The target is a DUF1871 domain-containing protein from Bacilli.

Target sequence: MNQMDNIEMNQKCVHLLEQWDPFSYGTDSYSTETADVVAALQNIDDPTTLAKVIQRVYEYSFEQWIPFEQCVAIAYKLIAVKFEAKCII

Starting antibody Fv, with each chain numbered sequentially: VH: EVQLVESGGGLVQPKGSLKLSCAASGFTFDDYIENWVRQAPGKGLEWVARIRDKSKNYATYYADSVKDRFTISRDDSQSMLYLQMNNLKTEDTAMYYCVRHPAGIYFFLSGGGVDYWGQGTLVTVSA VL: DIQMTQSTSSLSASLGDRVTISCRASQDVRDFLNWYQQKPDGTVKVLIYYASKLQSGVPSRFSGSGSGTDYSLTISNLEQEDIATYFCQQVRISSSTFGGGTKLEIK

Backbone model:
């Protein structure tokens, strides 16, 4: 298997966030939020820290917040993709 | 570089109407939230209206003081922001600024960009 | 709506001074708060966003702090060009209200 580069990691994370659809607005309703979260992911390795970022990003955009547990769940998925990209064999 | 240029201000009588324009250039207009902010002579800044980007279905928001009298709109193909002002009152006299805001807030590269303010256009509502 | 209060409407200080401008929100704004500088000619620029993040190109003598309902802008080593009016704005909700402003003058 070829190593996952940063472009492929970002694309997978964008897809995960688009499919997450936390407000049921449809998968194409979150382009700004997914960009913000993927940018934040570059420098965050801790899922709890990333979850706080996710909550605030969506709160800024929609003036509603997502329960923290849901933000933690998606944060773990994103961090898993990030660590898969770093584990090159 | 980035420019926001307001126009359409002028002198108008109470109960009159006026339409302001803001021409944007030097950035991808579609990716930004657009606002009108006003400043009455000798007073502070007052947010007037906001229109969201396409990803938020161009949702609009208004200050209570202008609700039902003002309509914000945008034309992404021409990179234009508008404010239709109806039933004008003397308290609407102000400098009106076009202000872009980033569509997202993120902690690191703030690439959603810098808030940018136009030079303003003066609206005077006087009998 | 969220009301923003800047309790000091004007402030006079000397070159080289450290000044702090306060901003209080009527409810928690969760760090969604910006600081703006309006020069005497009317031009406005952002100094600080997200309560404490310095905008690119803004001198490091400007800093933002606070949380919840209480926020501050600090200017260290005051310079002549810092003569301006400073506004806070909450951007937590779309009705993004401003504080009343604090006019800074240098003696």
């Amino acid at each position: 298997m070829n190593q996952m580069d940063n472009i492929e990691m970002n694309q997978k994370c964008v897809h995960l966030l688009e499919q997450w659809d936390p407000f049921s607005y449809g998968t194409d309703s979150y382009s700004t939020e997914t960009a913000d979260v993927v940018a934040a992911l570059q420098n965050i390795d801790d899922p709890t820290t990333l979850a706080k970022v996710i909550q605030r990003v969506y709160e800024y955009s929609f003036e509603q917040w997502i329960p923290f547990e849901q933000c933690v769940a998606i944060a773990y998925k994103l961090i898993a993709v990030k660590f898969e990209a770093k584990c090159i064999i | 570089e980035v420019q926001l240029v307001e126009s359409g201000g002028g002198l108008v009588q109470p109960k009159g109407s006026l339409k302001l324009s803001c021409a944007a250039s030097g950035f991808t207009f579609d990716d930004y939230i657009e606002n009108w902010v006003r400043q009455a002579p000798g007073k502070g800044l007052e947010w007037v209206a906001r229109i969201r980007d396409k990803s938020k279905n161009y949702a609009t928001y208004y200050a209570d003081s202008v609700k039902d009298r003002f309509t914000i709109s945008r034309d992404d193909s021409q990179s234009m922001l508008y404010l239709q002002m109806n039933n004008l009152k003397t308290e609407d006299t102000a400098m009106y600024y076009c202000v872009r805001h980033p569509a997202g807030i993120y902690f690191f590269l703030s690439g959603g960009g810098v808030d940018y303010w136009g030079q303003g256009t003066l609206v005077t509502v006087s009998a | 709506d969220i009301q923003m209060t800047q309790s000091t409407s004007s402030l006079s200080a000397s070159l080289g001074d450290r000044v702090t401008i306060s901003c209080r929100a009527s409810q928690d704004v969760r760090d969604f708060l910006n600081w703006y500088q309006q020069k005497p000619d009317g031009t406005v620029k952002v100094l600080i966003y997200y309560a404490s993040k310095l905008q690119s190109g803004v001198p490091s003598r400007f800093s933002g702090s606070g949380s919840g309902t209480d926020y501050s802008l600090t200017i260290s080593n005051l310079e002549q060009e810092d003569i301006a009016t400073y506004f806070c704005q909450q951007v937590r909700i779309s009705s993004s209200t401003f504080g009343g402003g604090t006019k800074l003058e240098i003696k």

All structures and changes in binding here are computed predictions, not measurements.

## Step 1: heavy-chain Lys56 and light-chain Arg30

Heavy-chain Lys56 to Trp comes with light-chain Arg30 to Gly. The lysine forms a salt bridge with target Glu33 and rests on Phe62. The arginine pairs with target Glu59, lies against Trp65 and makes a backbone hydrogen bond to Arg56, despite their like charges.

From what the model says, the pair likely diminishes binding, so the starting design remains the incumbent. No reliable pose emerges. Losing either salt bridge could be responsible.

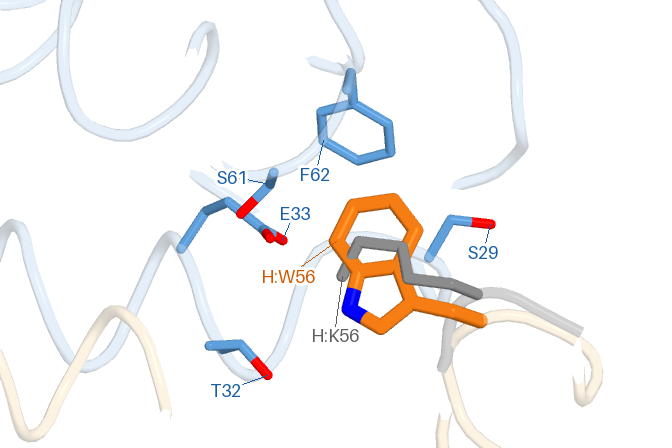
Heavy-chain Lys56 to Trp, overlaid on the earlier pose near target Glu33 and Phe62, with the old side chain gray, the new one orange and target residues blue. Dashes in these pictures mark polar contacts in a single prediction; the discussion ignores those that don't recur across predictions.

## Step 2: light-chain Phe32 and Ser96

The light-chain mutations are Phe32 to Tyr and Ser96 to Thr. Phe32 sits against target Arg56, Glu59 and Tyr60, while Ser96 has no lasting contact.

If you make both, predicted binding stays put, and neither is kept. Tyr32 adds hydrogen bonds to target Glu59 and the Arg56 backbone, and heavy-chain Ser55 gains one to target Thr32. These may merely replace bonds to water.

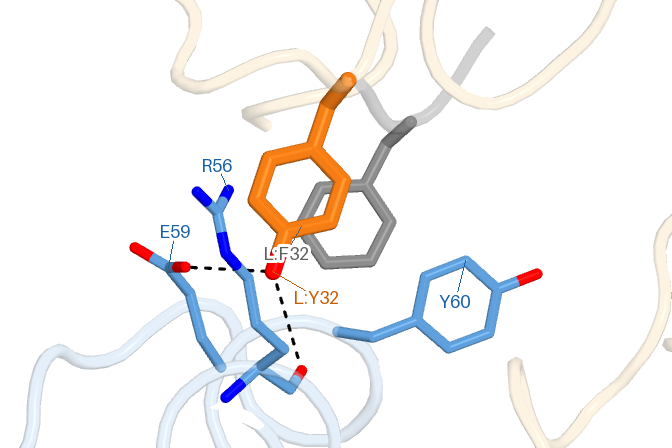
Light-chain Phe32 to Tyr beside target Arg56, Glu59 and Tyr60.

## Step 3: heavy-chain Arg52

Heavy-chain Arg52 to Gln changes a CDR-H2 residue that hydrogen-bonds to the backbone of target Ser61.

Were the binder to take this on, the expected result would be a loss of binding, so Arg52 stays. The pose becomes uncertain. Glutamine is shorter and neutral, and may not reach that backbone.

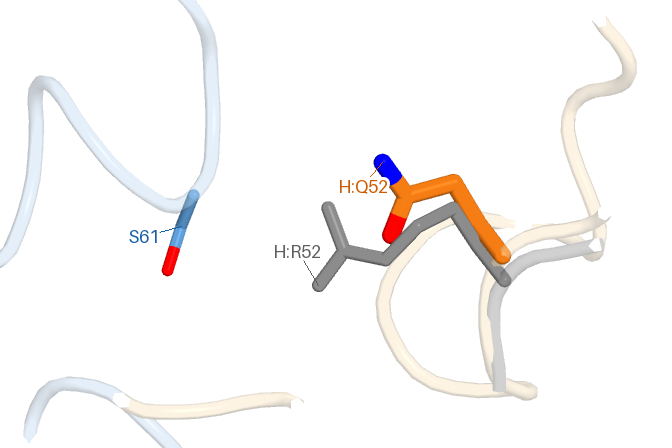
Heavy-chain Arg52 to Gln near target Ser61.

## Step 4: heavy-chain Ile105

In CDR-H3, heavy-chain Ile105 becomes Asn. The isoleucine leans on target Tyr60 and makes a backbone hydrogen bond to Asp36.

When it comes to this mutation, predicted binding gets much worse, and it is dropped. The model finds no convincing pose. A polar amide is probably a poor substitute for hydrocarbon against the tyrosine ring.

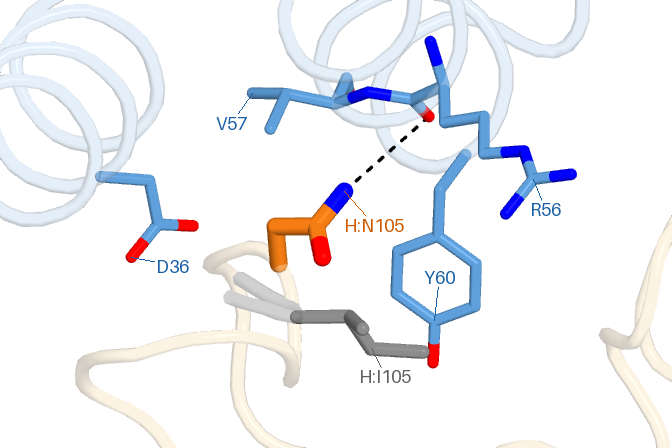
Heavy-chain Ile105 to Asn among target Asp36, Arg56, Val57 and Tyr60.

## Step 5: light-chain Tyr50 and Ile93

Light-chain Tyr50 to Arg is paired with light-chain Ile93 to Leu. Tyr50 hydrogen-bonds to target Arg56, and Ile93 only grazes Glu63.

The model says these likely diminish binding sharply, and both are discarded. With no dependable pose, I suspect repulsion between the new arginine and target Arg56, though the leucine could contribute.

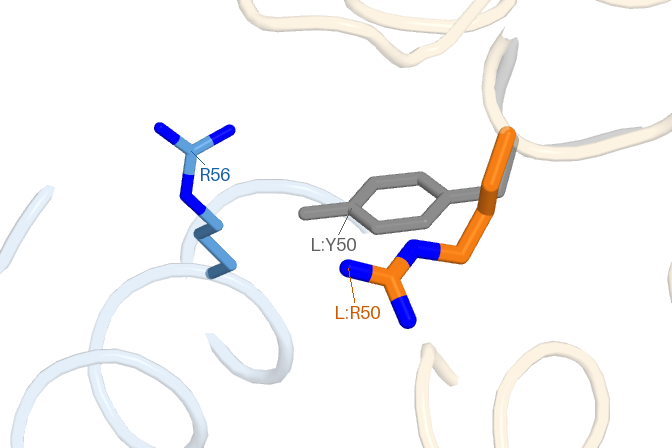
Light-chain Tyr50 to Arg, overlaid on the earlier pose near target Arg56.

## Step 6: light-chain Arg30

Light-chain Arg30 to Leu replaces the CDR-L1 residue that pairs with target Glu59 and contacts Arg56 and Trp65.

Make this swap and modelled binding goes down, so the incumbent stands. The pose is unresolved. Leucine offers packing but no charge, which suggests that attraction to Glu59 outweighs repulsion from Arg56.

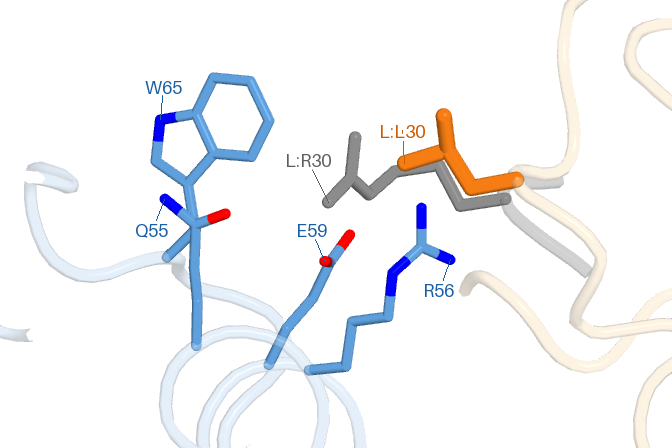
Light-chain Arg30 to Leu, overlaid on the earlier pose near target Arg56, Glu59 and Trp65.

## Step 7: heavy-chain Phe108 and light-chain Ser94

Heavy-chain Phe108 to Leu accompanies light-chain Ser94 to Asp. Phe108 has no persistent contact, whereas Ser94 hydrogen-bonds to target Glu63, including through backbone.

Adopting both would bring a predicted loss of binding, so neither survives. No trustworthy pose appears. Putting a carboxylate beside Glu63 is a plausible cause, but it is not tested alone.

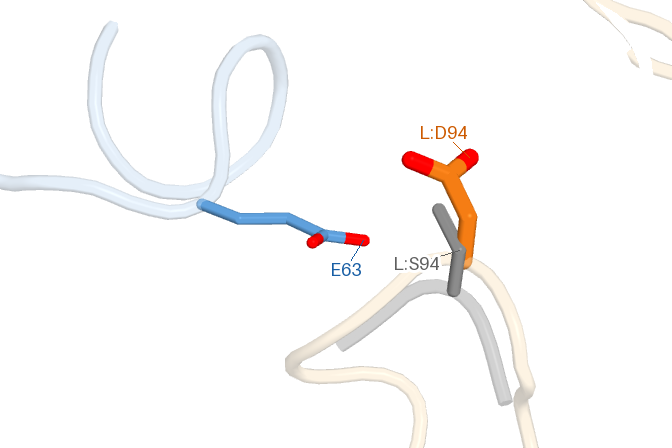
Light-chain Ser94 to Asp near target Glu63.

## Step 8: heavy-chain Ala103 and light-chain Val91

Heavy-chain Ala103 to Lys joins light-chain Val91 to Phe. The alanine brushes target Thr32, Tyr60 and Ser61, and the valine makes no regular contact.

With this pair, predicted binding gets better, giving a new incumbent. Lys103 still only skims the surface, but Phe91 reaches target Tyr60. Heavy-chain His101 now also packs against that ring, and heavy-chain Ser55 hydrogen-bonds to target Thr32. Fuller enclosure of Tyr60 may explain the gain, although the mutations cannot be credited separately.

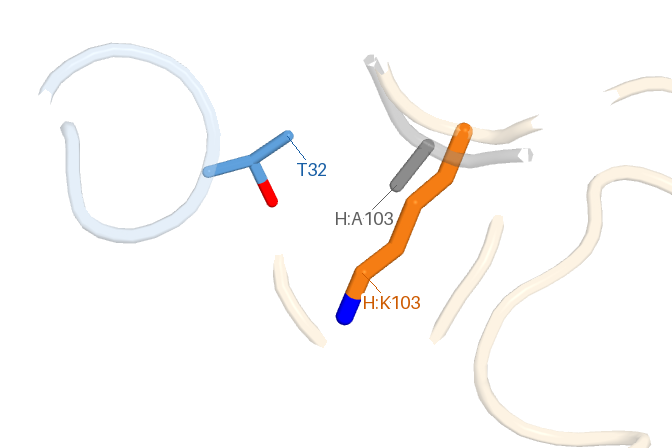
Heavy-chain Ala103 to Lys beside target Thr32.

## Step 9: heavy-chain Ile105 and light-chain Arg92

Here heavy-chain Ile105 goes to Pro and light-chain Arg92 to Lys. Ile105 touches target Val57 and Tyr60, with its backbone bond to Asp36. Arg92 forms a salt bridge with target Glu59.

According to the model, binding likely falls a long way, and the pair is rejected. There is no settled pose. Lysine preserves the charge, so proline is the likelier cause: it lacks a backbone NH and constrains the loop.

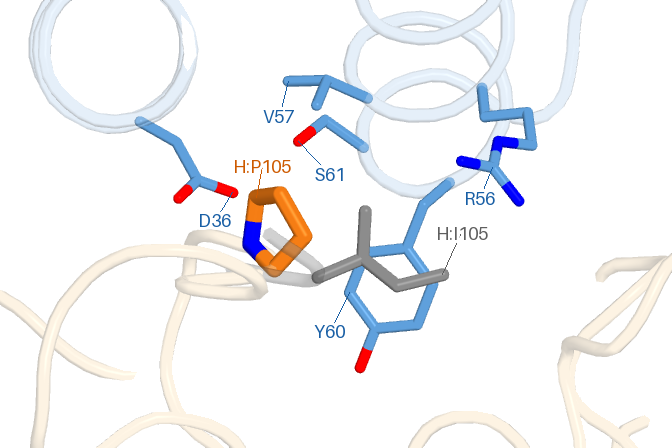
Heavy-chain Ile105 to Pro near target Asp36, Val57 and Tyr60.

## Step 10: heavy-chain Ile105

Heavy-chain Ile105 to Leu alters the branching of the side chain resting on target Val57 and Tyr60, beside Asp36.

If you make this mutation, predicted binding goes up, and it joins the incumbent. Leu105 keeps those contacts and adds target Arg56, although heavy-chain Tyr106 loses touch with target Val53. Leucine presumably fits this patch better while retaining the nonpolar character Asn lacks and the backbone NH Pro lacks.

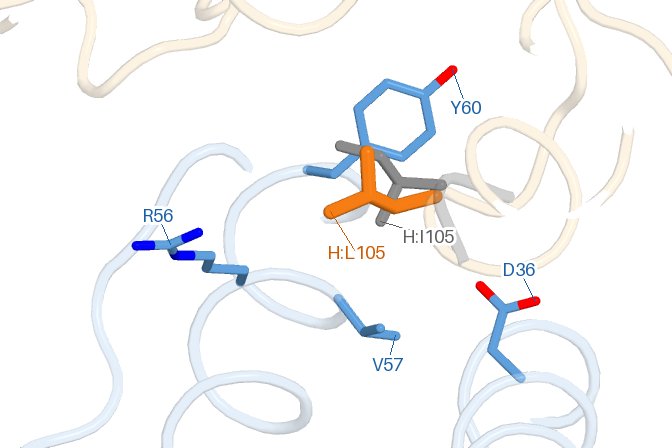
Heavy-chain Ile105 to Leu among target Asp36, Arg56, Val57 and Tyr60.

## Step 11: heavy-chain Phe107 and light-chain Ile93

Heavy-chain Phe107 to Trp comes with light-chain Ile93 to Thr. Phe107 makes a backbone hydrogen bond to target Asp36, and Ile93 now rests against Glu63.

Were the binder to take both, the model would expect essentially no change, so the incumbent holds. Trp107 keeps the bond, which needs no particular ring. Thr93 hardly reaches Glu63, suggesting that this packing matters little.

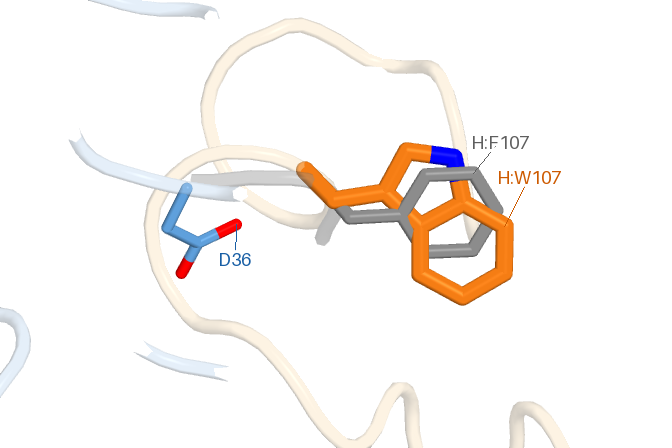
Heavy-chain Phe107 to Trp near target Asp36.

## Step 12: light-chain Arg30

Light-chain Arg30 to Trp puts a large ring in place of the residue that pairs with target Glu59 and lies against Trp65.

For this mutation, computed binding gets much worse, and Arg30 stays. The pose shifts, placing Trp30 against target Lys52, Gln55 and Phe68. The heavy chain gains contacts with target Tyr60 and Glu63 but loses others with Thr32 and Asp36. As with Gly and Leu, the missing positive charge probably matters, and bulk may add to the disruption.

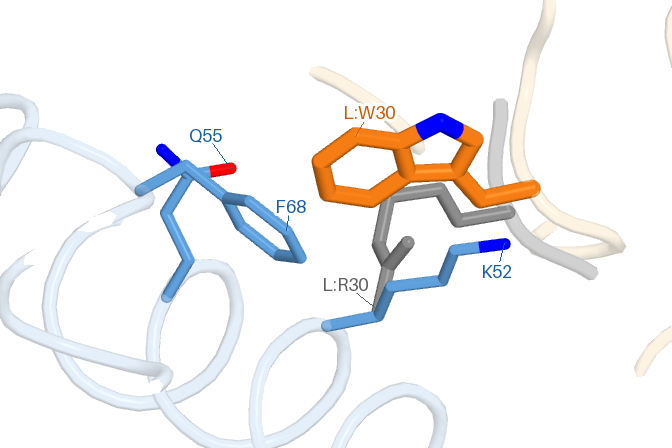
Light-chain Arg30 to Trp near target Lys52, Gln55 and Phe68, with the old binder overlaid on the new pose.

## Step 13: heavy-chain Lys56 and Tyr106

The heavy-chain mutations are Lys56 to Thr and Tyr106 to Arg. Lys56 pairs with target Glu33 and touches Ser61 and Phe62. Tyr106 covers target Asp36, Ala39 and Ala40, with a backbone bond to Asp36.

The model says they likely have no net effect, and neither is retained. Thr56 keeps only Phe62, while Arg106 keeps Asp36 and Ala39. Elsewhere, heavy-chain Arg50 gains a salt bridge to target Glu63 as several hydrogen bonds disappear. The Glu33 bridge seems dispensable, or its loss is offset.

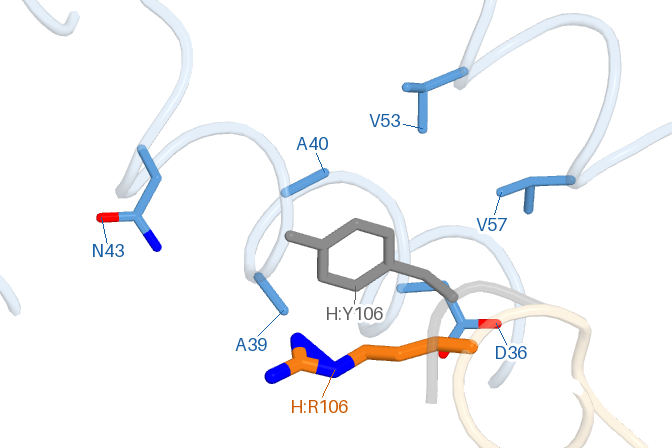
Heavy-chain Tyr106 to Arg near target Asp36, Ala39 and Ala40.

## Step 14: heavy-chain Phe107 and light-chain Ile93

Heavy-chain Phe107 to Trp returns, now with light-chain Ile93 to Val. The original residues contact target Asp36 and Glu63, respectively.

Make these and predicted binding stays level, leaving the incumbent in place. Both contacts persist, so these positions appear to tolerate modest size changes.

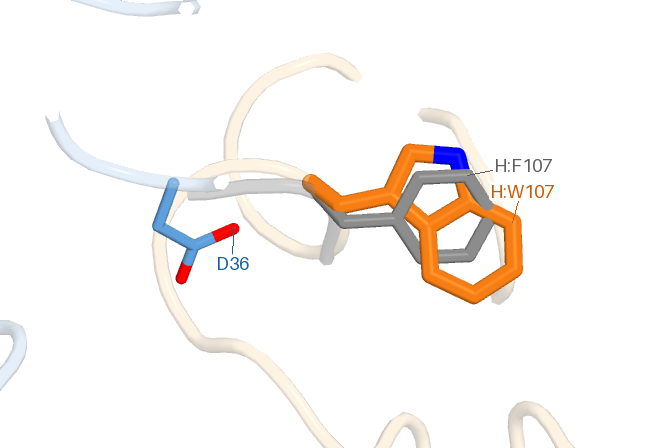
Heavy-chain Phe107 to Trp beside target Asp36.

## Step 15: heavy-chain Ile33 and light-chain Phe32

Heavy-chain Ile33 to Thr is combined with light-chain Phe32 to Leu. Ile33 just grazes target Tyr60, while Phe32 lies against Glu59 and Tyr60.

Taking on both would mean a large predicted loss, so they are set aside. No pose is well supported. Since Tyr is tolerated at light-chain 32, an aromatic ring may be needed there, though the heavy-chain mutation could share the blame.

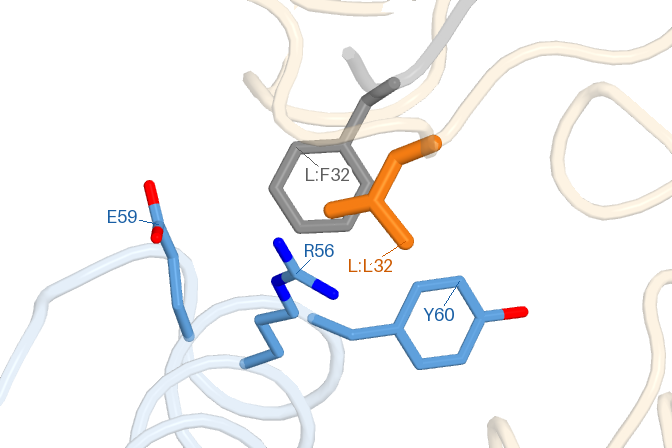
Light-chain Phe32 to Leu beside target Arg56, Glu59 and Tyr60.

## Step 16: heavy-chain His101 and Phe108

In CDR-H3, heavy-chain His101 becomes Tyr and Phe108 becomes Trp. His101 hydrogen-bonds to and packs against target Tyr60, while Phe108 has no consistent contact.

Here predicted binding gets better, and both enter the incumbent. Trp108 now rests on target Tyr60, Tyr101 only brushes it, and light-chain Arg92 loses its salt bridge to target Glu59. The larger indole may more than repay those losses, but neither mutation is isolated.

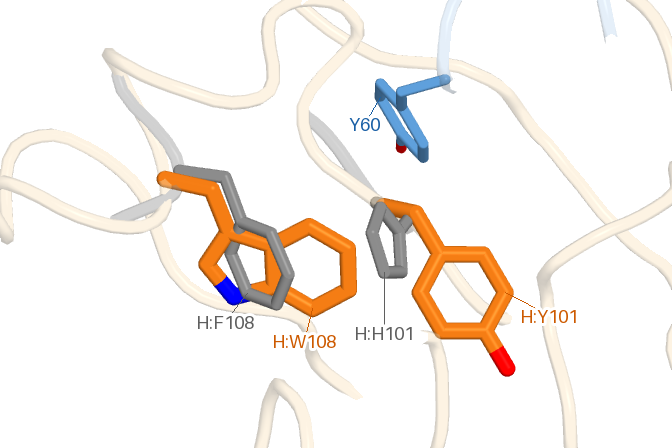
Heavy-chain His101 to Tyr and Phe108 to Trp around target Tyr60.

## Step 17: heavy-chain Phe107

Heavy-chain Phe107 to Glu changes a residue whose contact is a backbone hydrogen bond to target Asp36.

From what the model says, this likely diminishes binding, so Phe107 stays. Glu107 holds no stable contact. Trp preserves the bond, so the likely problem is negative charge near Asp36, or losing a ring that supports the loop.

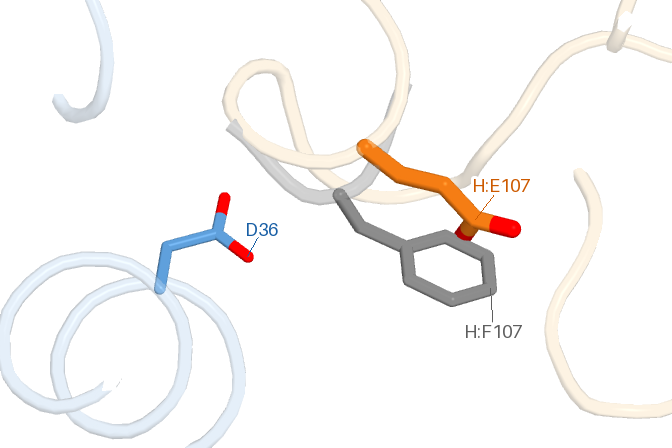
Heavy-chain Phe107 to Glu near target Asp36.

## The overall picture

The best design is the step 16 incumbent, with a confidently modelled interface and far better predicted binding than the start. It carries heavy-chain His101 to Tyr, Ala103 to Lys, Ile105 to Leu and Phe108 to Trp, plus light-chain Val91 to Phe.

Final sequence: VH: EVQLVESGGGLVQPKGSLKLSCAASGFTFDDYIENWVRQAPGKGLEWVARIRDKSKNYATYYADSVKDRFTISRDDSQSMLYLQMNNLKTEDTAMYYCVRYPKGLYFWLSGGGVDYWGQGTLVTVSA VL: DIQMTQSTSSLSASLGDRVTISCRASQDVRDFLNWYQQKPDGTVKVLIYYASKLQSGVPSRFSGSGSGTDYSLTISNLEQEDIATYFCQQFRISSSTFGGGTKLEIK

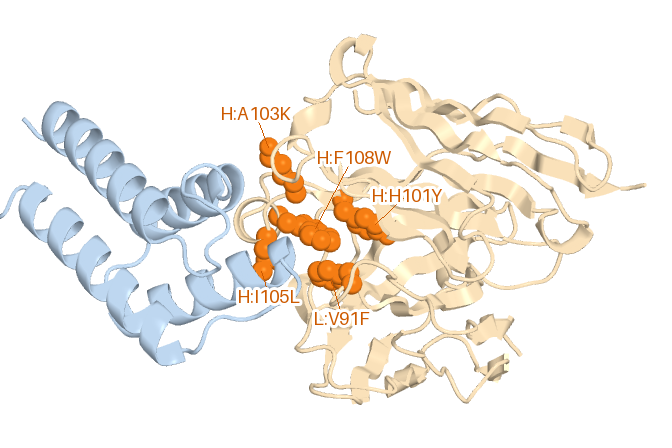
The final complex, with the target pale blue, the binder pale orange and mutated side chains as orange spheres.

The predictions favor surrounding target Tyr60 with nonpolar side chains: leucine at heavy-chain 105 and aromatics at heavy-chain 108 and light-chain 32 and 91, though only the leucine's gain is isolated. They also favor backbone hydrogen bonds from heavy-chain 105 through 107 to target Asp36, with an aromatic at 107. Around that core, they prefer light-chain Arg30 for target Glu59, heavy-chain Arg52 for the Ser61 backbone and, less certainly, light-chain Ser94 for Glu63. Heavy-chain 56 and 106 and light-chain 93 look more forgiving.

The mutations to avoid, on these predictions, are Asn at heavy-chain 105, uncharged replacements for light-chain Arg30, and an acid next to target Asp36. Paired mutations also argue tentatively against Pro at heavy-chain 105, an acid facing target Glu63, and Arg at light-chain 50, beside target Arg56.